# An antibody Fv against a bacterial cobaltochelatase

The binder covers a patch of helices and adjoining loops on a bacterial cobaltochelatase, where acidic and basic side chains lie beside hydrophobic ones. All structures here are modeled complexes, and all binding outcomes are predictions drawn from them rather than measurements.

Target sequence, possibly a single domain: MPFTIISPTPGPTTKELILELILTHPEGITVKSLSDRLNRPVSMINYCLKDLKNSNFIQAKLNPDHKQLIYYPVSSFTGIQYHSSIPLGK

Starting Fv: VH: QVQLVQSGAEVKKPGASVKVSCKASGYTFTDSDINWMRQAPGQGLEWMGWITPYDGRTKYADKFQGRVTFTLDTSISTAYMELSRLRSDDTAVYYCARGSTETPLSFGYWGQGTLVTVSS VL: DVVMTQSPLSLPVTLGQPASISCRSSQSFNDYLQKLLLHWYLQKPGQSPQLLIYKASNRASGVPDRFSGSGSGTDFTLKISRVEAEDVGVYYCMQIVPGRATFGQGTKLEIK

Computed backbone of the complex, before any changes:
Amino acid sequence: MPFTIISPTPGPTTKELILELILTHPEGITVKSLSDRLNRPVSMINYCLKDLKNSNFIQAKLNPDHKQLIYYPVSSFTGIQYHSSIPLGK
Amino acid sequence: QVQLVQSGAEVKKPGASVKVSCKASGYTFTDSDINWMRQAPGQGLEWMGWITPYDGRTKYADKFQGRVTFTLDTSISTAYMELSRLRSDDTAVYYCARGSTETPLSFGYWGQGTLVTVSS
Amino acid sequence: DVVMTQSPLSLPVTLGQPASISCRSSQSFNDYLQKLLLHWYLQKPGQSPQLLIYKASNRASGVPDRFSGSGSGTDFTLKISRVEAEDVGVYYCMQIVPGRATFGQGTKLEIK
């Protein structure tokens, strides 16, 4: 809630938004995409991802071509099997 | 203010295609996915899929796989839905929507809807 | 496939009286996800749907406090404490999962 103070309800945390974005991208999402979409620095994104990973909500897989980590929900959390990379060009 | 404005109503014959536009304003277009829904007359809402403007990836509901295509023109902040090989049961109001301010998991902003009528 | 079942499908209500709409999902998730993934929409006559409740129990901006959502497991409820004339329309629950969203059939609320 960028500028609404009518309600005492707090807005979502950066960690919550990261998890929710990962949940909507079953083919994986990168740190760069998260940083760009949330307008948050990469250092903050990485801190949140470390916490989510340690809490067993998400997993990381390495993209072999660019040594770039790609993030997915853990399969035990959703019951969905995820693939390890984002296809190039599509 | 966030706004999604859709193209006008269309009348089509069976076997034709239709392309509905959804122009976004009031936010950075690449920050939110665009979801497409439809609603047949007197019926409920049905999700058709999404496109992510960030990198153009798409997901189509199984029912529409092979007949629907989502595309973008990011230079004018516009998303498109094209449905091919139309049948009479494709008559519906078609909606675009994006995630709410509170969560990307809900649809907080909707276009005004586009009636597509398919009749012989 | 996920099926979202709403009850009742038609709900005539006297002005000022309470209303209750139930929604059941055919697919369960772990306890954390069950509330996160469930949302409610209102479609007033002649209008686009609007977000009413997100994450099972949170009112969207501008939604009056006479609307409340609750639930556990696969069973969720939307309540209106006192129905107003402006509450007329069709109410939809929705569950979203990675890669798809599923709406209930809708509940048409009318003033009798």

Binder residues carry HC for the heavy chain or LC for the light chain, and residues without a prefix belong to the target. Numbering runs sequentially along each chain, not by an antibody scheme. Each candidate is built on and compared with the current lead, initially the starting Fv.

1. HC W50 in CDR-H2 only grazes T24 and H25. What does HC W50Y do to predicted binding? Decline. The candidate cannot be placed reliably on the target, so its contacts are unknown. The larger tryptophan ring may fill space or support neighboring loops in a way that tyrosine cannot.

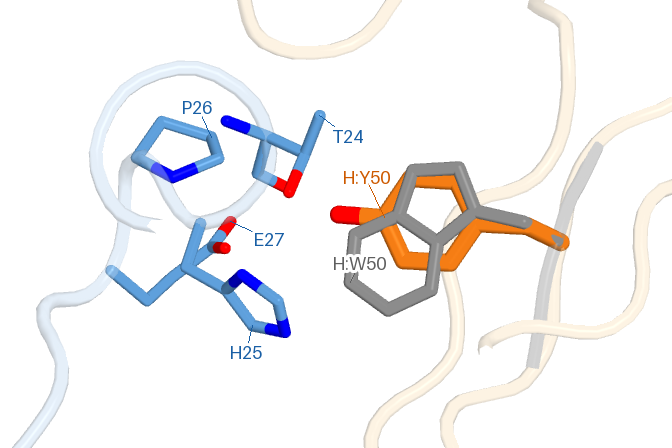
HC W50Y is overlaid on the earlier pose near T24, H25, P26 and E27, with the old side chain gray, the new one orange and target residues blue. Here and below, any dashes link polar atoms that lie close in one sampled model; a bond that most other predictions lack is treated as absent in the text.

2. HC D33 in CDR-H1 forms a salt bridge with R37. Is HC D33N predicted to make a poorer binder? Yes, a far poorer one, with no dependable pose. Asparagine keeps roughly the shape of aspartate but drops its charge, which suggests that a negative partner for R37 matters here.

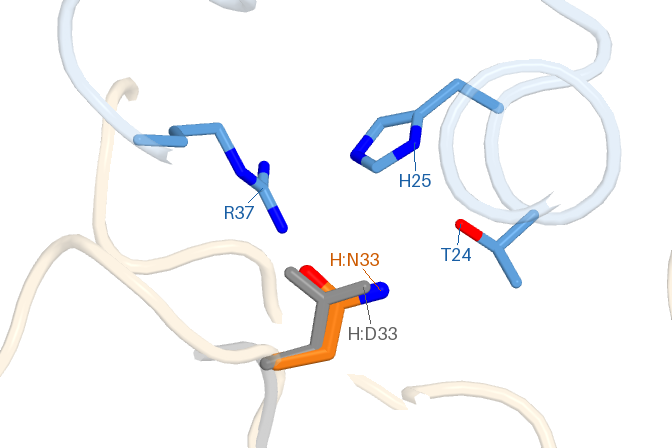
HC D33N is overlaid on the earlier pose beside T24, H25 and R37.

3. LC Y32 in CDR-L1 rests against F57 and F77, and LC P98 in CDR-L3 against L23, P26 and I80. Do LC Y32G and LC P98F together enhance predicted binding? No, they reduce it sharply, and the pose becomes uncertain. Glycine removes aromatic packing, while phenylalanine may crowd the space proline occupies. Either could be responsible.

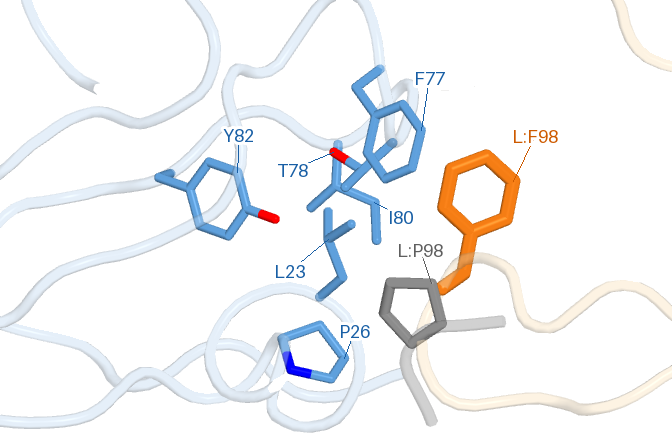
LC P98F is shown with L23, P26, F77, T78, I80 and Y82.

4. HC D31 in CDR-H1 lies against R37. Is HC D31R good or bad for predicted binding? Good, and this candidate becomes the current lead. Arginine keeps contact with R37, reaches N39 and hydrogen-bonds to the backbone of D36. Its length and hydrogen-bond donors probably outweigh the drawback of a positive charge near R37.

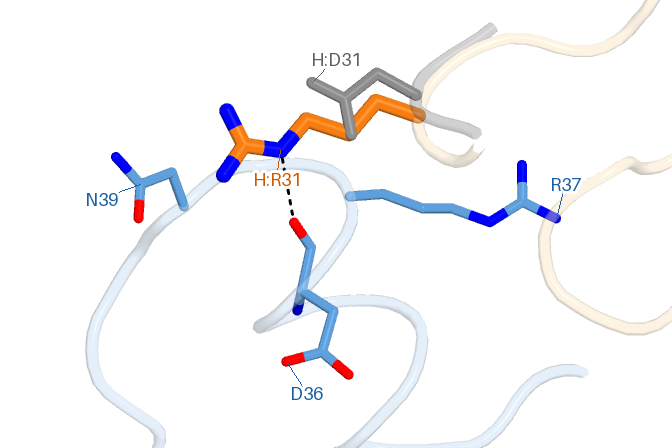
HC D31R is shown with D36, R37 and N39.

5. HC Y54 in CDR-H2 covers S33, D36 and R37 and hydrogen-bonds to D36, while LC L36 in CDR-L1 touches E20. Does pairing HC Y54E with LC L36W cost us anything? Yes, much predicted binding is lost, and no reliable pose emerges. Glutamate might be repelled by D36, or tryptophan might be too bulky beside E20, but the pair does not separate these effects.

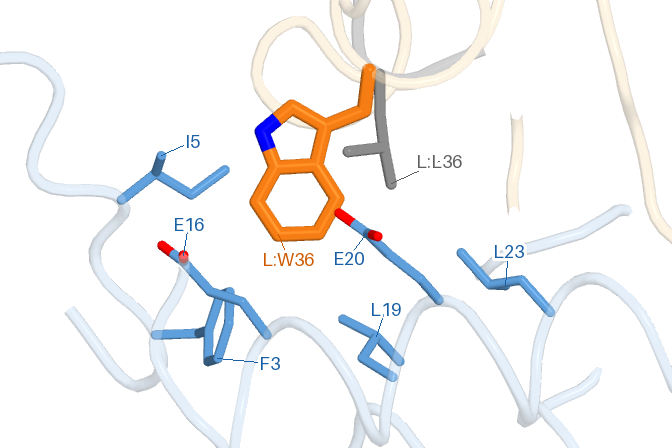
LC L36W is shown with F3, I5, E16, L19, E20 and L23.

6. HC Y54K changes only the tyrosine that lies along S33, D36 and R37. Is the Fv predicted to bind better with it? No, far worse. There is no trustworthy pose to inspect, but a positive charge may sit badly near K32 and R37, even with the acidic D36 close by.

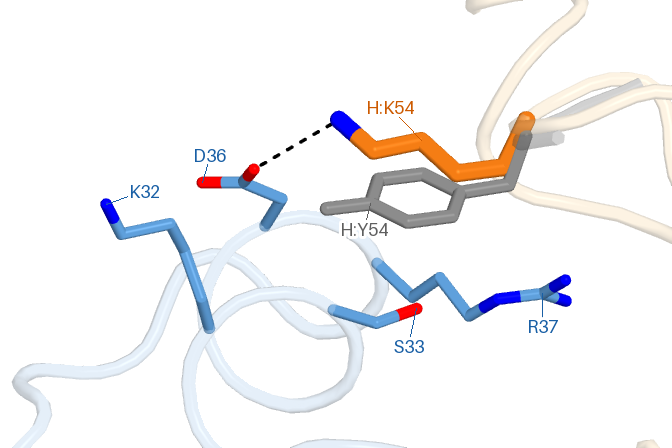
HC Y54K is shown with K32, S33, D36 and R37.

7. LC I96 in CDR-L3 has no consistent contact with the target. Which word describes the predicted effect of LC I96N on binding? Improvement, so the swap joins HC D31R in the current lead. Asparagine makes no lasting contact either, but LC F29 now settles against T78. The benefit may come indirectly through loop shape, though the contacts do not establish this.

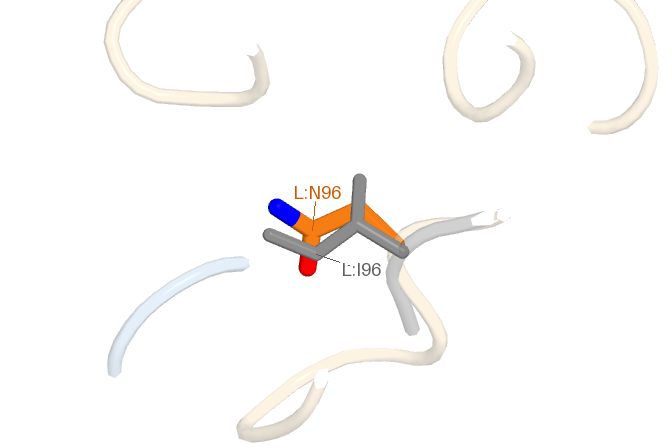
LC I96N is shown with no target residue near enough to draw.

8. HC Y54 now touches S33 and D36, still hydrogen-bonding to D36, and LC L36 leans on E20. Are HC Y54L and LC L36N together expected to give a poorer binder? Yes, a poorer one. Leucine keeps the packing without the hydrogen bond, asparagine loses steady contact with E20, and LC F29 leaves T78. Any of these losses could contribute.

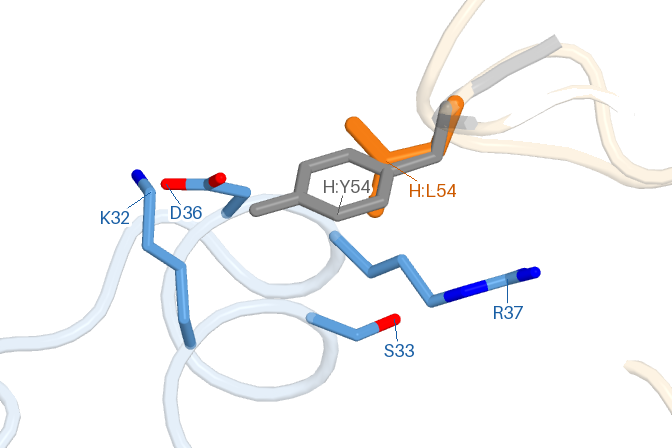
HC Y54L is shown with K32, S33, D36 and R37.

9. HC R31 hydrogen-bonds to the D36 backbone and lies against R37 and N39. Does HC R31Y enhance modeled binding? No, it reduces it. Tyrosine touches D36 and R37 but gives up the hydrogen bond and N39, and LC F29 parts from T78. This supports the idea that arginine's reach and polar tip count for more than bulk.

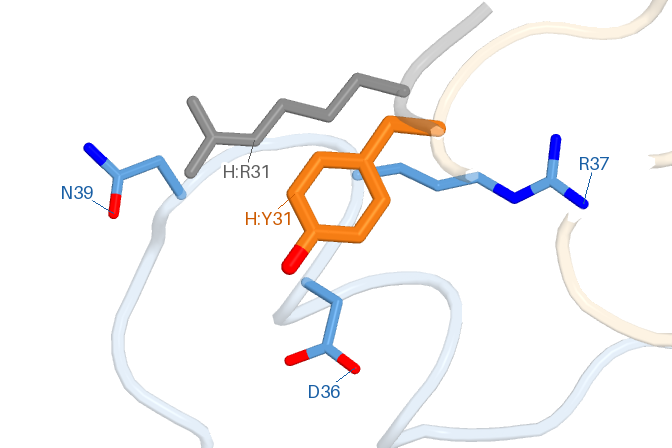
HC R31Y is shown with D36, R37 and N39.

10. HC Y54F removes the hydroxyl from the tyrosine that touches S33 and hydrogen-bonds to D36, and LC L36T shortens the side chain against E20. Good or bad for predicted binding? Neither, so the current lead stays. Phenylalanine covers K32, S33 and D36, and threonine just brushes E20. HC R57 loses a salt bridge with E27, and LC F29 loses T78. The ring's packing may compensate, and the hydrogen bond to D36 appears dispensable.

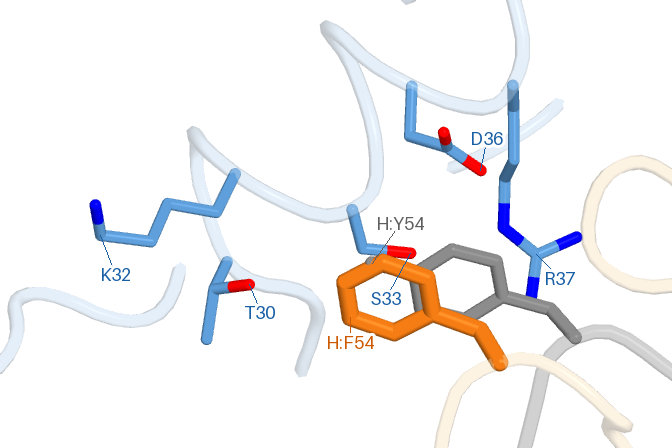
HC Y54F is shown with T30, K32, S33, D36 and R37.

11. LC F29 in CDR-L1 sits against T78. Does LC F29M cost us anything? No, predicted binding holds, and the current lead is kept. Methionine only skims T78, so close packing there seems to matter little and is unlikely to explain the gain from LC I96N by itself.

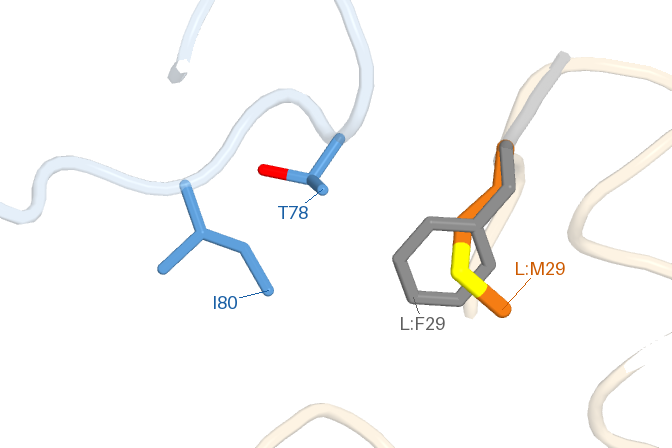
LC F29M is shown with T78 and I80.

12. HC Y54D puts a short acid in place of the ring that contacts S33 and D36. Is the Fv expected to bind better? No, about the same, and the swap is not carried forward. Aspartate hydrogen-bonds to S33 and forms a salt bridge with R37, while HC T52 loses its hydrogen bond to R37 and LC F29 leaves T78. The new polar contacts seem to balance the losses, so a ring is not the only option here.

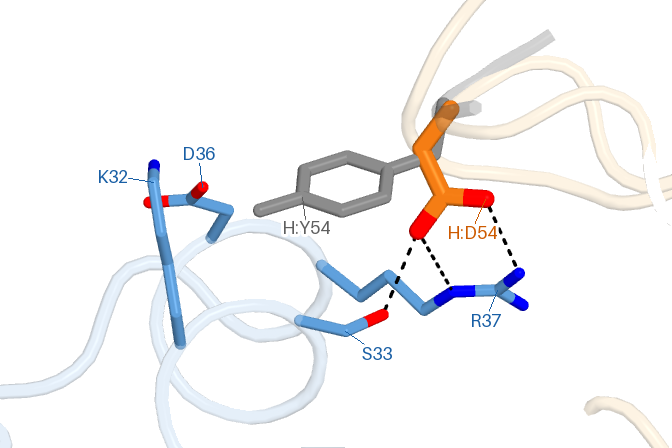
HC Y54D is shown with K32, S33, D36 and R37.

13. HC S32 in CDR-H1 makes no regular target contact, while LC P98 meets L23, P26 and I80. What do HC S32Y and LC P98N together do to predicted binding? Improvement, and both enter the current lead. Tyrosine grazes R37, and asparagine retains P26 and I80. HC R31 gains a backbone hydrogen bond to R37, and HC Y54 touches R37 again. Meanwhile LC F29 loses T78, and LC G99 loses a backbone hydrogen bond with L23. A closer fit around R37 may explain the gain, but neither swap can be credited alone.

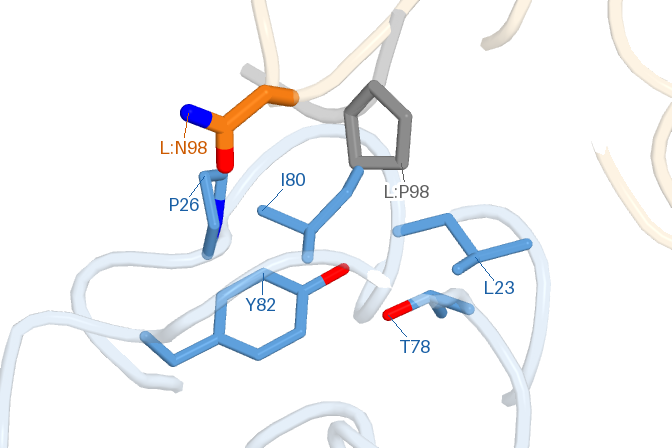
LC P98N is shown with L23, P26, T78, I80 and Y82.

14. LC L33 in CDR-L1 nestles among L23, F77 and T78. Is the LC L33E candidate a poorer binder? Yes, it is predicted to be much poorer, and its placement is uncertain. Glutamate probably pays heavily for bringing a charge into this largely hydrophobic patch.

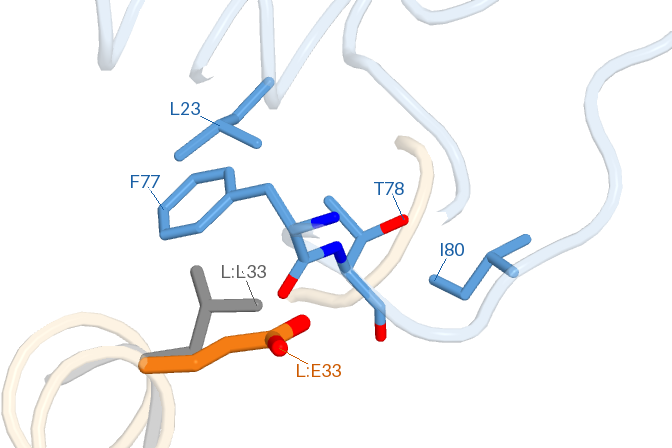
LC L33E is overlaid on the earlier pose beside L23, F77, T78 and I80.

15. HC T103 in CDR-H3 hydrogen-bonds to E20. Does HC T103V enhance computed binding? No, it reduces it greatly, leaving no convincing pose. Valine is about the same size but has a methyl in place of the hydroxyl, so the likely cause is the loss of a hydrogen-bond donor for the E20 carboxylate.

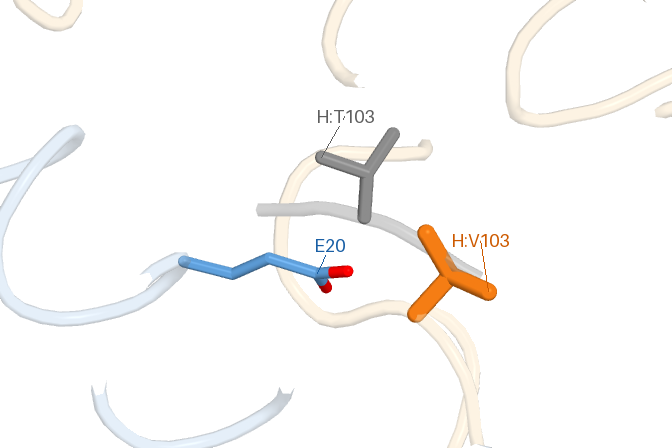
HC T103V is shown with E20.

16. HC Y54 spans S33, D36 and R37, and LC G99 in CDR-L3 lightly touches L23, T24 and P26. Is HC Y54W with LC G99A good or bad for predicted binding? Very bad. Tryptophan keeps the tyrosine's contacts and adds K32, and alanine presses on T24 and P26. However, HC R57 comes close to the like-charged R37, HC R31 loses its backbone hydrogen bond to R37, and LC L33 loses L23. Extra bulk at either site may disturb the surrounding fit.

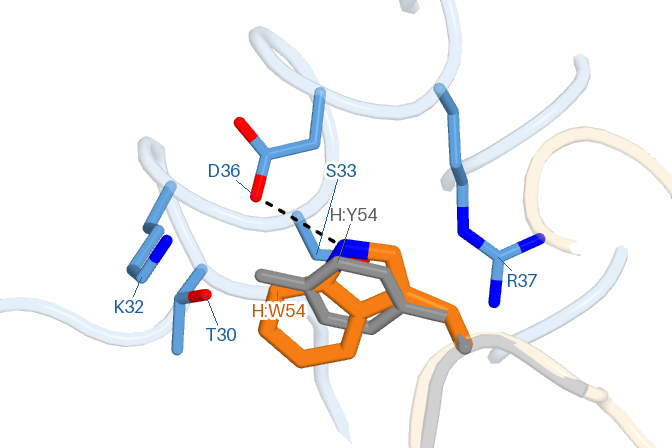
HC Y54W is shown with T30, K32, S33, D36 and R37.

17. HC R31 makes backbone hydrogen bonds with D36 and R37 and touches N39, while HC Y54 contacts S33, D36 and R37. Do HC R31Y and HC Y54Q together cost us anything? Yes, a great deal of predicted binding. The new tyrosine touches D36 and R37 without those bonds, glutamine hydrogen-bonds to S33 and R37 but leaves D36, and HC R57 no longer packs against E27. HC R31Y is unfavorable alone in an earlier lead and probably contributes, but the glutamine's share is unclear.

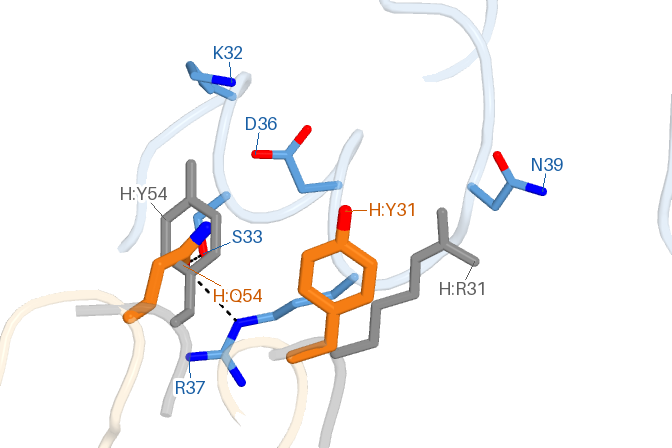
HC Y54Q and HC R31Y are shown with K32, S33, D36, R37 and N39.

The best design overall is candidate 13, which carries HC D31R, HC S32Y, LC I96N and LC P98N. It is predicted to bind far better than the starting Fv, and its interface is modeled with confidence.

Final Fv: VH: QVQLVQSGAEVKKPGASVKVSCKASGYTFTRYDINWMRQAPGQGLEWMGWITPYDGRTKYADKFQGRVTFTLDTSISTAYMELSRLRSDDTAVYYCARGSTETPLSFGYWGQGTLVTVSS VL: DVVMTQSPLSLPVTLGQPASISCRSSQSFNDYLQKLLLHWYLQKPGQSPQLLIYKASNRASGVPDRFSGSGSGTDFTLKISRVEAEDVGVYYCMQNVNGRATFGQGTKLEIK

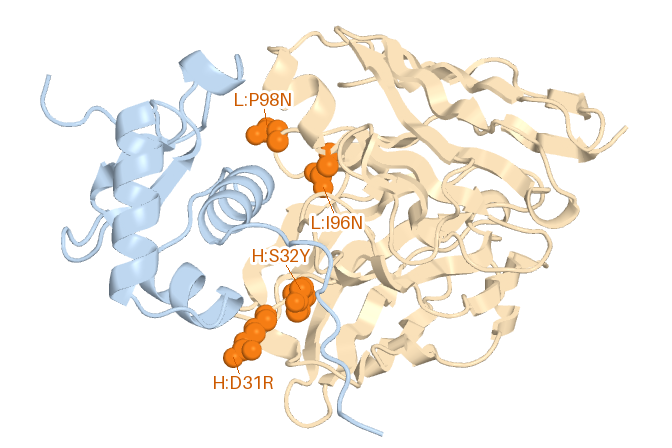
The final complex is shown with the target pale blue, the binder pale orange and the side chains that differ from the start as orange spheres.

Against this target, the predictions favor polar partners for R37 and E20. Around R37, that means an acid at HC 33 and arginine at HC 31, with HC T52 supplying a hydrogen bond. Nearby, tryptophan is preferred to tyrosine at HC 50 beside H25. At E20, they favor the hydroxyl of HC T103, accompanied in the model by a salt bridge from LC K55 and packing from HC P104, HC L105 and LC L36. HC 54 accepts tyrosine or aspartate, or phenylalanine when paired with LC L36T.

Over L23 and F77, the predictions favor hydrophobic cover, provided by LC L33 and probably LC Y32. They also favor asparagine at LC 96, away from direct contact, and the pairing of HC Y32 with LC N98. They argue against neutralizing HC D33, removing the HC T103 hydroxyl, or placing tyrosine at HC 31, lysine at HC 54 or glutamate at LC 33. Added bulk at HC 54, LC 36, LC 98 or LC 99 also calls for caution, although that evidence comes only from paired swaps.